# Walking an antibody across the face of uS17

The target is the small ribosomal subunit protein uS17 from Candidatus Giovannonibacteria, a member of a family that binds ribosomal RNA. The binder is an antibody Fv, a heavy and a light variable domain, and it covers a mixed patch of the target. Strands supply basic Arg11 and Arg60, acidic Glu28 and Glu82, the aromatic rings of Tyr30 and Tyr39, and greasy Ile81. Beside them, a loop offers Leu85, Val86 and Ala87.

Nobody has tested this binding at the bench: every structure and every outcome below is computed, a prediction only.

Target sequence: MEKNKRPKIFRGKVASDRMTKTRVILIERYKKVPKYGKYIKISKKVKAHDEEGKYREGDRVEIQEVSPMSRDKRWKIIRLIERPLVADEVLTVTAEVPARGEEKA

Starting binder, heavy then light chain: VH: QVQLVQSGGGVVQPRRSLRLSCAASGFWFDERDMHWVRQAPGKGLEWVAVIKKFGGDTYYADSVKGRFTVSRDNSKNTLYLQMNSLRAEDTSVYYCARAALRLKSSSDYGYIFDTWGQGTLVTVSS VL: QPVLTQPPSASGSPGQRVTISCSGSSSNIGSGKVNWYQQLPGTAPKLLIYSNSRRPSGVPDRFSGSKSGTSASLAISGLQSEDEAVYYCAASDKSRDYETVFGGGTKLTVL

Here is the predicted structure of the unmutated complex.
Amino acid sequence: MEKNKRPKIFRGKVASDRMTKTRVILIERYKKVPKYGKYIKISKKVKAHDEEGKYREGDRVEIQEVSPMSRDKRWKIIRLIERPLVADEVLTVTAEVPARGEEKA
Amino acid sequence: QVQLVQSGGGVVQPRRSLRLSCAASGFWFDERDMHWVRQAPGKGLEWVAVIKKFGGDTYYADSVKGRFTVSRDNSKNTLYLQMNSLRAEDTSVYYCARAALRLKSSSDYGYIFDTWGQGTLVTVSS
Amino acid sequence: QPVLTQPPSASGSPGQRVTISCSGSSSNIGSGKVNWYQQLPGTAPKLLIYSNSRRPSGVPDRFSGSKSGTSASLAISGLQSEDEAVYYCAASDKSRDYETVFGGGTKLTVL
Repeated sequence: MEKNKRPKIFRGKVASDRMTKTRVILIERYKKVPKYGKYIKISKKVKAHDEEGKYREGDRVEIQEVSPMSRDKRWKIIRLIERPLVADEVLTVTAEVPARGEEKA
Repeated sequence: QVQLVQSGGGVVQPRRSLRLSCAASGFWFDERDMHWVRQAPGKGLEWVAVIKKFGGDTYYADSVKGRFTVSRDNSKNTLYLQMNSLRAEDTSVYYCARAALRLKSSSDYGYIFDTWGQGTLVTVSS
Repeated sequence: QPVLTQPPSASGSPGQRVTISCSGSSSNIGSGKVNWYQQLPGTAPKLLIYSNSRRPSGVPDRFSGSKSGTSASLAISGLQSEDEAVYYCAASDKSRDYETVFGGGTKLTVL
């Protein structure tokens, strides 16, 4: 039975839900920079299948690698982890247009 | 689904120690800065401490610095507060709180506490 | 001691509009963002307003926030009996941005 296998599962954030059955997922990882214990964020975007169209921008999800469903879609969303009350788009100063001081801590 | 469940409170005598626990579920604990906030009976909220995400730095209110230690075990999704040399003025309900992910903006970025535990009463009494 | 000053109490009748003020300084409210927390009797605080004026998902739009200079205001329109709670403003001082300072709280009574 296939559920005894451990396919690759990643955690990601739904960055866009504009498409009907496709979600853009931001996969973020943090790596420790040598010295001082600082971390940097490494990210990439992938397209994941949402058969029922039920995942929305801002959702924290788990995605699973699958056989390609289209040229750009090699993932499917398998679980909702959190739908945050405070949305990332509301928490960032308009990611599309750089704001003064956007790189400040 | 997001939950912070606290334990470890009680009645203790002055100069004794107590450790509070805050168990997290329903979110990726390792990526969140976590805080302790307390409230003396009939009084307002007072920030106590923060531990930053991952293997994070710690910061404390002046009133508890040197006596309290905040820590986390990311493998157990648990936040701790070790309270040593307790005083009567430490009597409070202690809340753990999760910070929202940090905003990128040009202004001051203070913490947003988007999730709170249920609170744990600590009474320091002789 | 609270760095941010709130009136200790406020009141209004059902359906009315109430405002709760929060006064700080140039180093906290003047430099940064203000958040508001609602604490219903016997419960933990709950985020009500963040980043001066934004509402978390699930908070009704009759709650609104604003900031001007070194002061912030929480407004509650269409007041309801379940709004009876203590309301806290919160901000960070620019010199200690890891620390949150709270107002003393405003106990709102619905008449």

Binder residues carry the prefix H: or L:, and target residues carry none. Numbers run sequentially along each chain, so they differ from the usual antibody schemes.

In the starting model, the first heavy-chain loop (CDR-H1) does much of the work. H:Trp28 lies across Arg11, Gly12, Lys13, Arg60 and Ile81, H:Asp30 forms a salt bridge with Arg11, and H:Arg32 forms one with Glu82. H:Glu31 sits near Glu28, which has the same charge. H:Phe54 in CDR-H2 rests on Tyr30 and Tyr39, and H:Arg98 in CDR-H3 also pairs with Glu82. On the light chain, L:Tyr50 meets Val86, while L:Pro56 and L:Ser57 meet Leu85.

Each round changes one or two residues of the running best, and the result is compared with it.

## Round 1: L:Ser51→Asn

This swap in CDR-L2 leaves predicted affinity essentially unchanged, and the running best stays as it was. L:Ser51 has no lasting contact with the target, and neither does the asparagine, although the modelled pose shifts. Exchanging one small polar side chain for another where neither reaches the target would be expected to matter little.

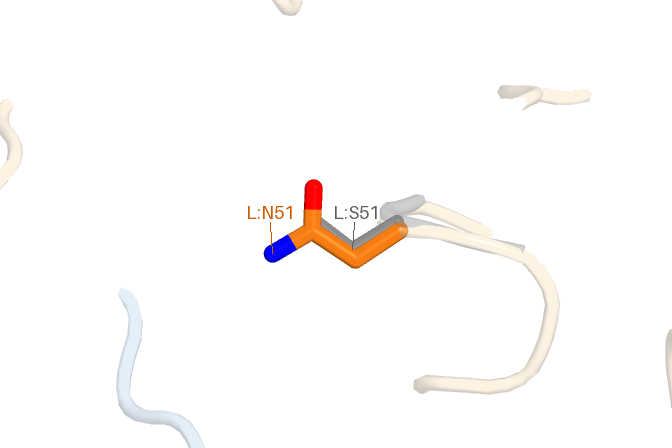
L:Ser51→Asn, with the old side chain in gray, the new one in orange and the target in blue; no target residue lies close enough to be drawn. These views use one predicted model apiece and draw its polar contacts as dashes; the discussion ignores those that don't recur across predictions.

## Round 2: H:Glu31→Trp

Predicted affinity is lower with this CDR-H1 swap, so H:Glu31 stays. The glutamate sat near like-charged Glu28. The tryptophan instead lies against Arg11, Gly12 and Arg60, and H:Ala100 and H:Leu101 pick up contacts of their own. The pose moves, however: H:Val2 leaves Glu82, and H:Trp28 leaves Gly12 and Lys13. A plausible reading is that the bulky new ring gains its place at the expense of its neighbors.

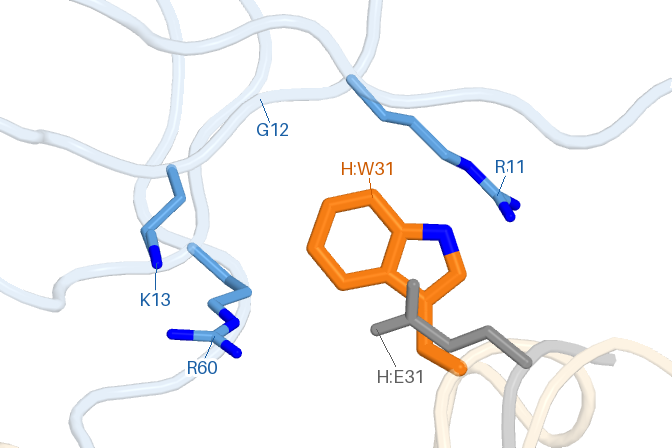
H:Glu31→Trp beside target residues Arg11, Gly12, Lys13 and Arg60.

## Round 3: H:Leu101→Glu

The predicted effect is positive, and this CDR-H3 swap is carried forward in a new running best. H:Leu101 only grazed Lys13, Arg60 and Asp88. The glutamate makes salt bridges with Lys13 and Arg60, though it also sits near the like charges of Glu28 and Asp88. H:Glu31 now rests against Arg11 as well. The likely reason is charge: an acid between two basic residues has partners that leucine could not use.

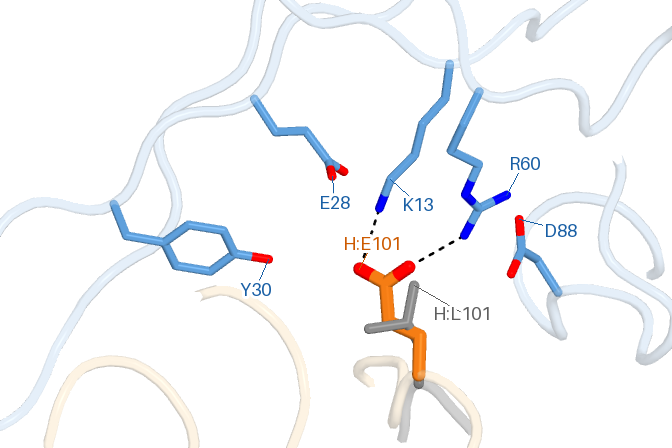
H:Leu101→Glu near target residues Lys13, Glu28, Tyr30, Arg60 and Asp88.

## Round 4: H:Asp30→Tyr with L:Pro56→Gln

Together these swaps have a strongly negative predicted effect, and neither is kept. In the running best, H:Asp30 in CDR-H1 forms a salt bridge with Arg11, and L:Pro56 in CDR-L2 sits against Leu85. The model gives no trustworthy placement for the double variant, so its new contacts cannot be read. Tyrosine has no negative charge to offer Arg11, which may contribute, but the round cannot divide the loss between the two positions.

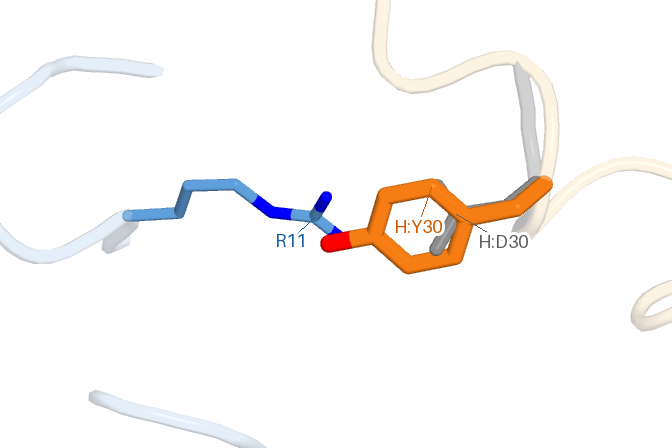
H:Asp30→Tyr near target residue Arg11, with the variant laid onto the earlier design's pose.

## Round 5: L:Arg54→Tyr

With this CDR-L2 swap, predicted affinity is lower, and L:Arg54 remains. The arginine just brushes Ala87, and the tyrosine just brushes Asp88, so the direct contacts say little. The rest of the interface rearranges. L:Tyr50 reaches Leu85 and moves its side-chain hydrogen bond from the backbone of Ala87 to that of Val86, while H:Val2 loses Glu82 and H:Asp114 comes near that same acid. That last approach, negative beside negative, may be part of the cost.

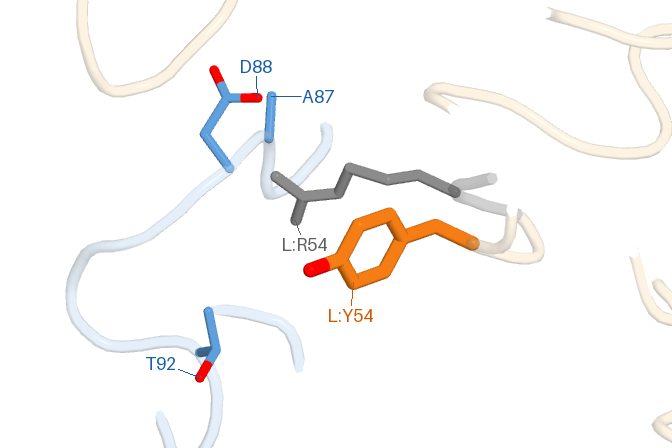
L:Arg54→Tyr near target residues Ala87, Asp88 and Thr92.

## Round 6: H:Gly26→Leu with H:Leu103→Gly

The predicted effect of this pair is negative, and both original residues stay. At position 26, in CDR-H1, glycine and leucine alike make only slight contact with Ile81 and Glu82. The visible change is in CDR-H3, where H:Leu103 rests on Glu89 and Val90 and the glycine touches nothing lasting. Losing a greasy side chain there could explain the result, but the swaps came together and the blame remains unassigned.

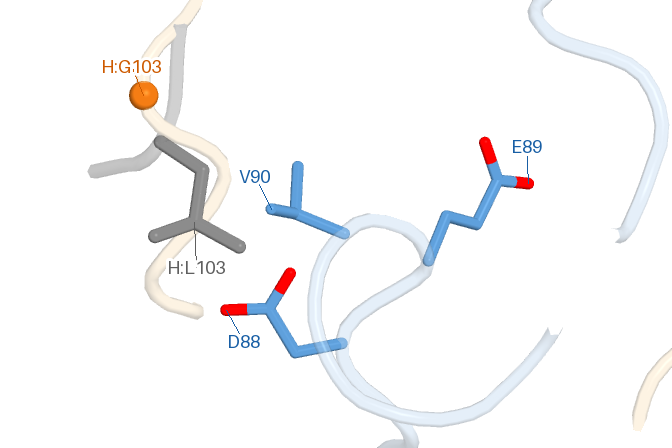
H:Leu103→Gly near target residues Asp88, Glu89 and Val90.

## Round 7: H:Trp28→Ile

Predicted affinity is much lower after this single CDR-H1 swap, and H:Trp28 is retained. The tryptophan spans Arg11, Gly12, Lys13, Arg60 and Ile81; the isoleucine keeps only Arg11. Nearby, H:Asp30 loses its salt bridge with Arg11, and H:Glu31 trades its own bridge to Arg11 for one to Arg60. Isoleucine is greasy too, so the inference is that size and aromatic surface matter here, beyond simply being nonpolar.

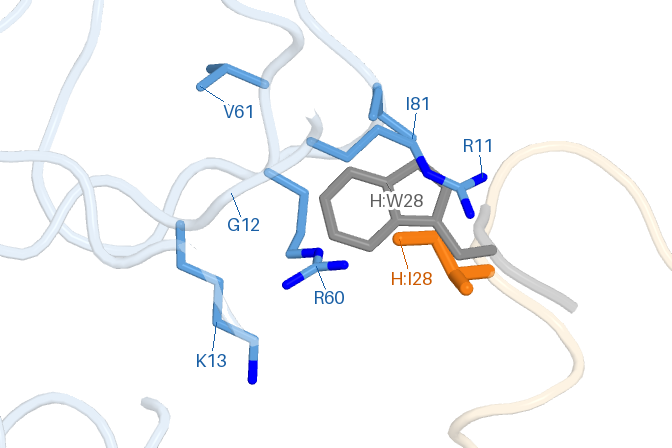
H:Trp28→Ile near target residues Arg11, Gly12, Lys13, Arg60, Val61 and Ile81.

## Round 8: H:Lys53→Ile

Here the predicted effect is positive, and the CDR-H2 swap joins the running best. H:Lys53 made only passing contact with Tyr30, whereas the isoleucine settles against it. H:Trp28 also shifts, giving up Lys13 and gaining Val61. A nonpolar side chain probably suits the face of a tyrosine ring better than a charged lysine that has found no acidic partner.

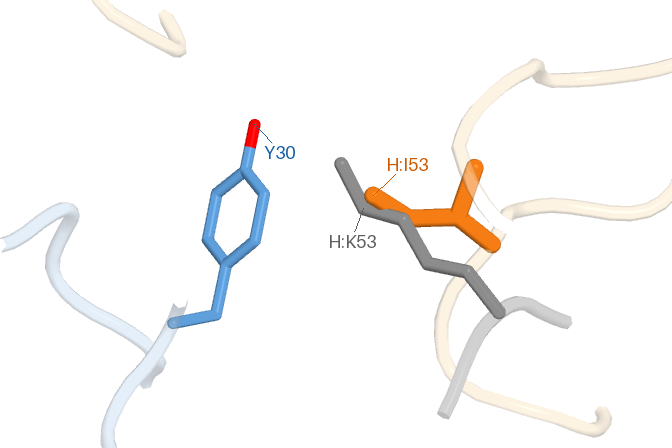
H:Lys53→Ile beside target residue Tyr30.

## Round 9: H:Leu103→Asn with L:Pro56→Ser

This pair gives a lower predicted affinity, and the running best is unchanged. H:Leu103 had rested on Glu89; the asparagine only skims Val90. L:Pro56 had sat firmly against Leu85; the serine barely reaches it. Both swaps replace a nonpolar side chain with a polar one and weaken a contact, which fits the result, but nothing here separates their shares.

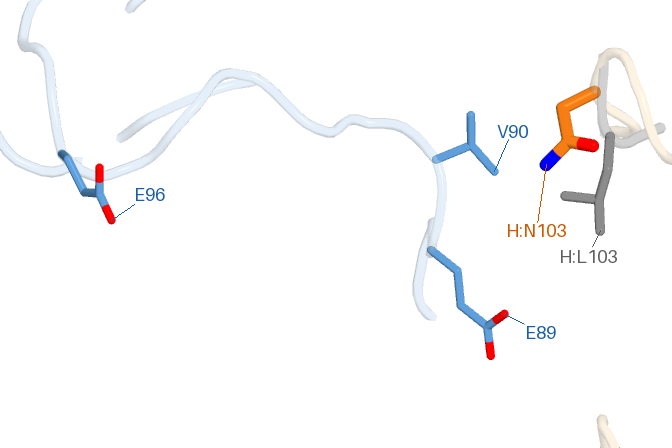
H:Leu103→Asn near target residues Glu89, Val90 and Glu96.

## Round 10: H:Asp30→Glu with L:Tyr50→Pro

The predicted effect is strongly negative, and both swaps are dropped. H:Glu30 keeps the salt bridge with Arg11. L:Pro50 still meets Val86 but loses the hydrogen bond that the tyrosine side chain made to the backbone of Ala87, since proline's side chain has no polar group. Elsewhere, H:Glu31 gains Tyr30 and H:Trp28 loses Val61. The missing hydrogen bond is a reasonable suspect, though the longer acid at position 30 cannot be cleared.

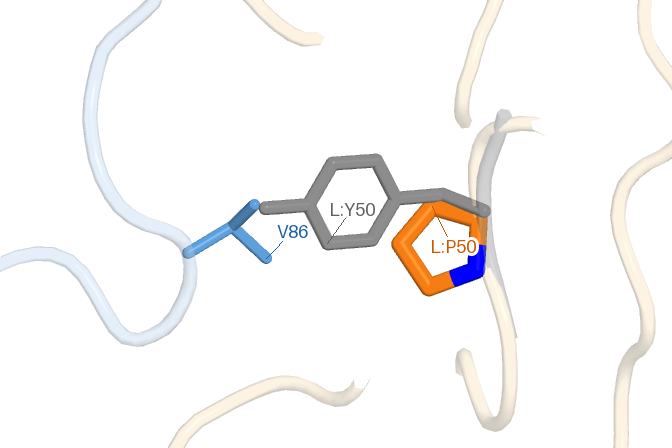
L:Tyr50→Pro beside target residue Val86, with the old binder laid onto the new pose.

## Round 11: H:Asp114→Met

This lone swap late in CDR-H3 lowers predicted affinity, so H:Asp114 stays. On paper, the contacts look richer. The aspartate only brushed Val86, while the methionine lies against Val86 and Glu89, H:Ala100 reaches Glu89, and H:Arg32 forms a salt bridge with Glu89. H:Trp28 exchanges Val61 for Lys13. The contacts do not explain the drop, a reminder that more touching is not the same as better predicted binding.

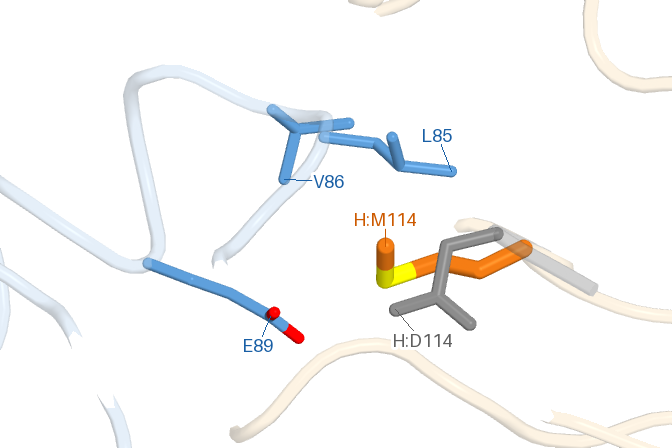
H:Asp114→Met near target residues Leu85, Val86 and Glu89.

## Round 12: H:Asp108→Glu with H:Asp114→Gly

Predicted affinity is again lower, and neither CDR-H3 swap is kept. Position 108 has no lasting target contact with either acid. At 114, the aspartate's light touch on Val86 disappears with glycine. H:Glu31 gains Tyr30, while H:Trp28 loses Val61. These changes are too small to account for the result with any certainty, and the two swaps are not separated.

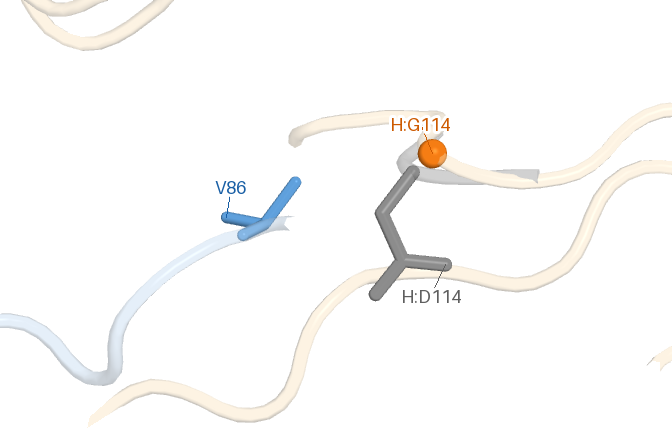
H:Asp114→Gly near target residue Val86.

## Round 13: H:Glu31→Trp with H:Asp108→Tyr

The predicted effect is positive, and both swaps enter a new running best. H:Glu31 had a salt bridge with Arg11; the tryptophan gives that up to lie across Arg11, Glu28, Arg29 and Tyr30. H:Tyr108, like the aspartate before it, has no lasting target contact. H:Glu101 also gains a salt bridge with Lys41.

The same tryptophan fared worse in Round 2, when position 101 was leucine and position 53 was lysine, and it lay against a different set of residues. Its value seems to depend on its surroundings. The broad aromatic contact is a likely contributor, but H:Tyr108 arrived with it and may also play a part.

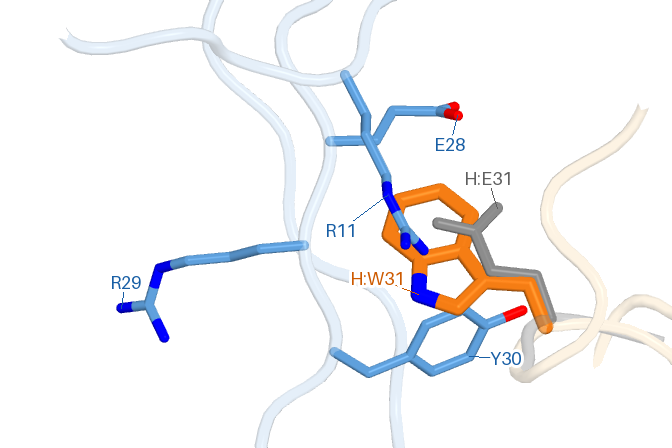
H:Glu31→Trp beside target residues Arg11, Glu28, Arg29 and Tyr30, with the old binder laid onto the new pose.

## Round 14: H:Phe27→Tyr

There is no real change in predicted affinity from this CDR-H1 swap, and H:Phe27 stays. Both side chains lightly touch Ile81 and Glu82, even though the pose shifts. Tyrosine keeps the aromatic ring and adds a hydroxyl, a modest change at the margin of the contact.

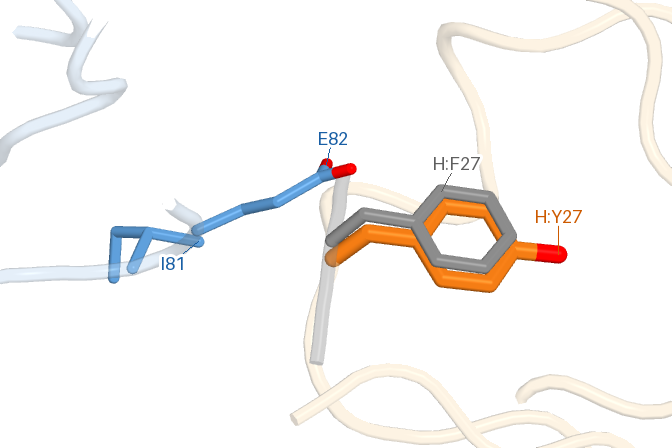
H:Phe27→Tyr near target residues Ile81 and Glu82.

## Round 15: H:Glu101→Asp

Predicted affinity holds about level, so the glutamate is retained. It bridges Lys41 and Arg60. The aspartate keeps Arg60, loses Lys41 and sits near like-charged Asp88, while L:Ser51 gains a hydrogen bond to Glu89. The shorter acid preserves the negative charge and one basic partner, which may be why little changes overall.

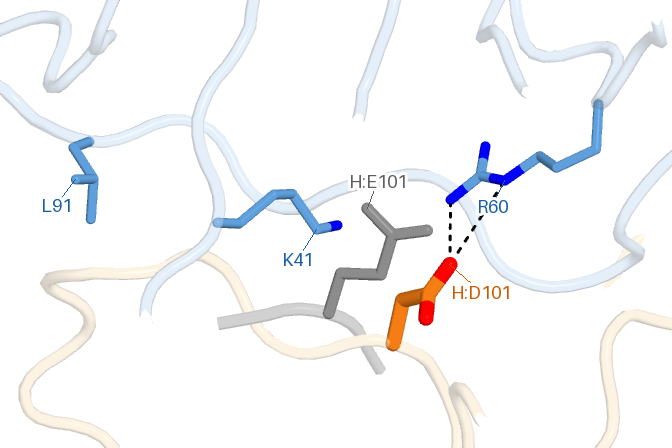
H:Glu101→Asp near target residues Lys41, Arg60 and Leu91.

## The final design

The best design overall is the one from Round 13. It carries H:Leu101→Glu, H:Lys53→Ile, H:Glu31→Trp and H:Asp108→Tyr, and its predicted affinity is much higher than that of the starting binder.

Final binder, heavy then light chain: VH: QVQLVQSGGGVVQPRRSLRLSCAASGFWFDWRDMHWVRQAPGKGLEWVAVIKIFGGDTYYADSVKGRFTVSRDNSKNTLYLQMNSLRAEDTSVYYCARAAERLKSSSYYGYIFDTWGQGTLVTVSS VL: QPVLTQPPSASGSPGQRVTISCSGSSSNIGSGKVNWYQQLPGTAPKLLIYSNSRRPSGVPDRFSGSKSGTSASLAISGLQSEDEAVYYCAASDKSRDYETVFGGGTKLTVL

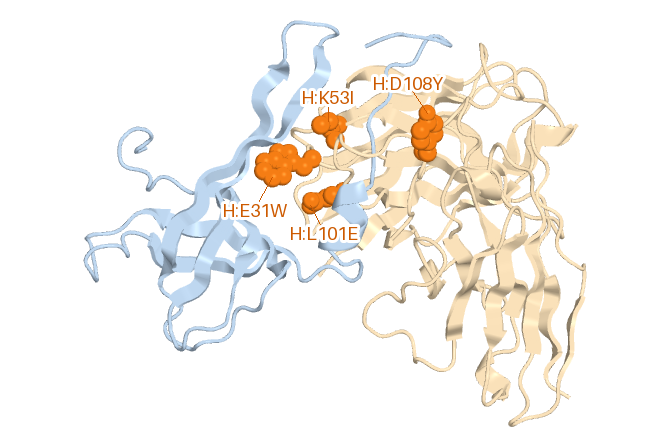
The whole final complex, with the target in pale blue, the binder in pale orange and the side chains that differ from the start as orange spheres.

## What this target wants from a binder

The predictions favor a large aromatic side chain at H:28, where tryptophan spans Arg11, Arg60, Val61 and Ile81; isoleucine there is much worse. Next to it, H:Asp30 supplies a negative charge to Arg11. Both replacements at that position came in pairs that fared far worse, one of them with the salt bridge intact, so keeping aspartate is the cautious choice.

At H:101, the predictions favor an acid facing the basic residues: glutamate improves on leucine, and aspartate does about as well. At H:53, a nonpolar side chain against Tyr30 is preferred to lysine, extending the surface that H:Phe54 already provides over Tyr30 and Tyr39. Tryptophan at H:31 can help, but only in the later background and alongside H:Tyr108, so it is not a rule to apply alone.

On the light chain, L:Tyr50 and L:Pro56 face the loop at Val86, Ala87 and Leu85. Replacing either coincided with losses, always with a second swap, so the case for keeping them is suggestive. The same holds for a greasy residue at H:103. L:Arg54 and H:Asp114 are also best left alone, although their contacts do not fully show why. H:Arg32 and H:Arg98 pair with Glu82 in the final model, but neither was varied.

What to avoid, then, is shrinking the aromatic at H:28, leaving the target's basic residues without an acidic partner, or judging a swap by its own new contacts while its neighbors lose theirs.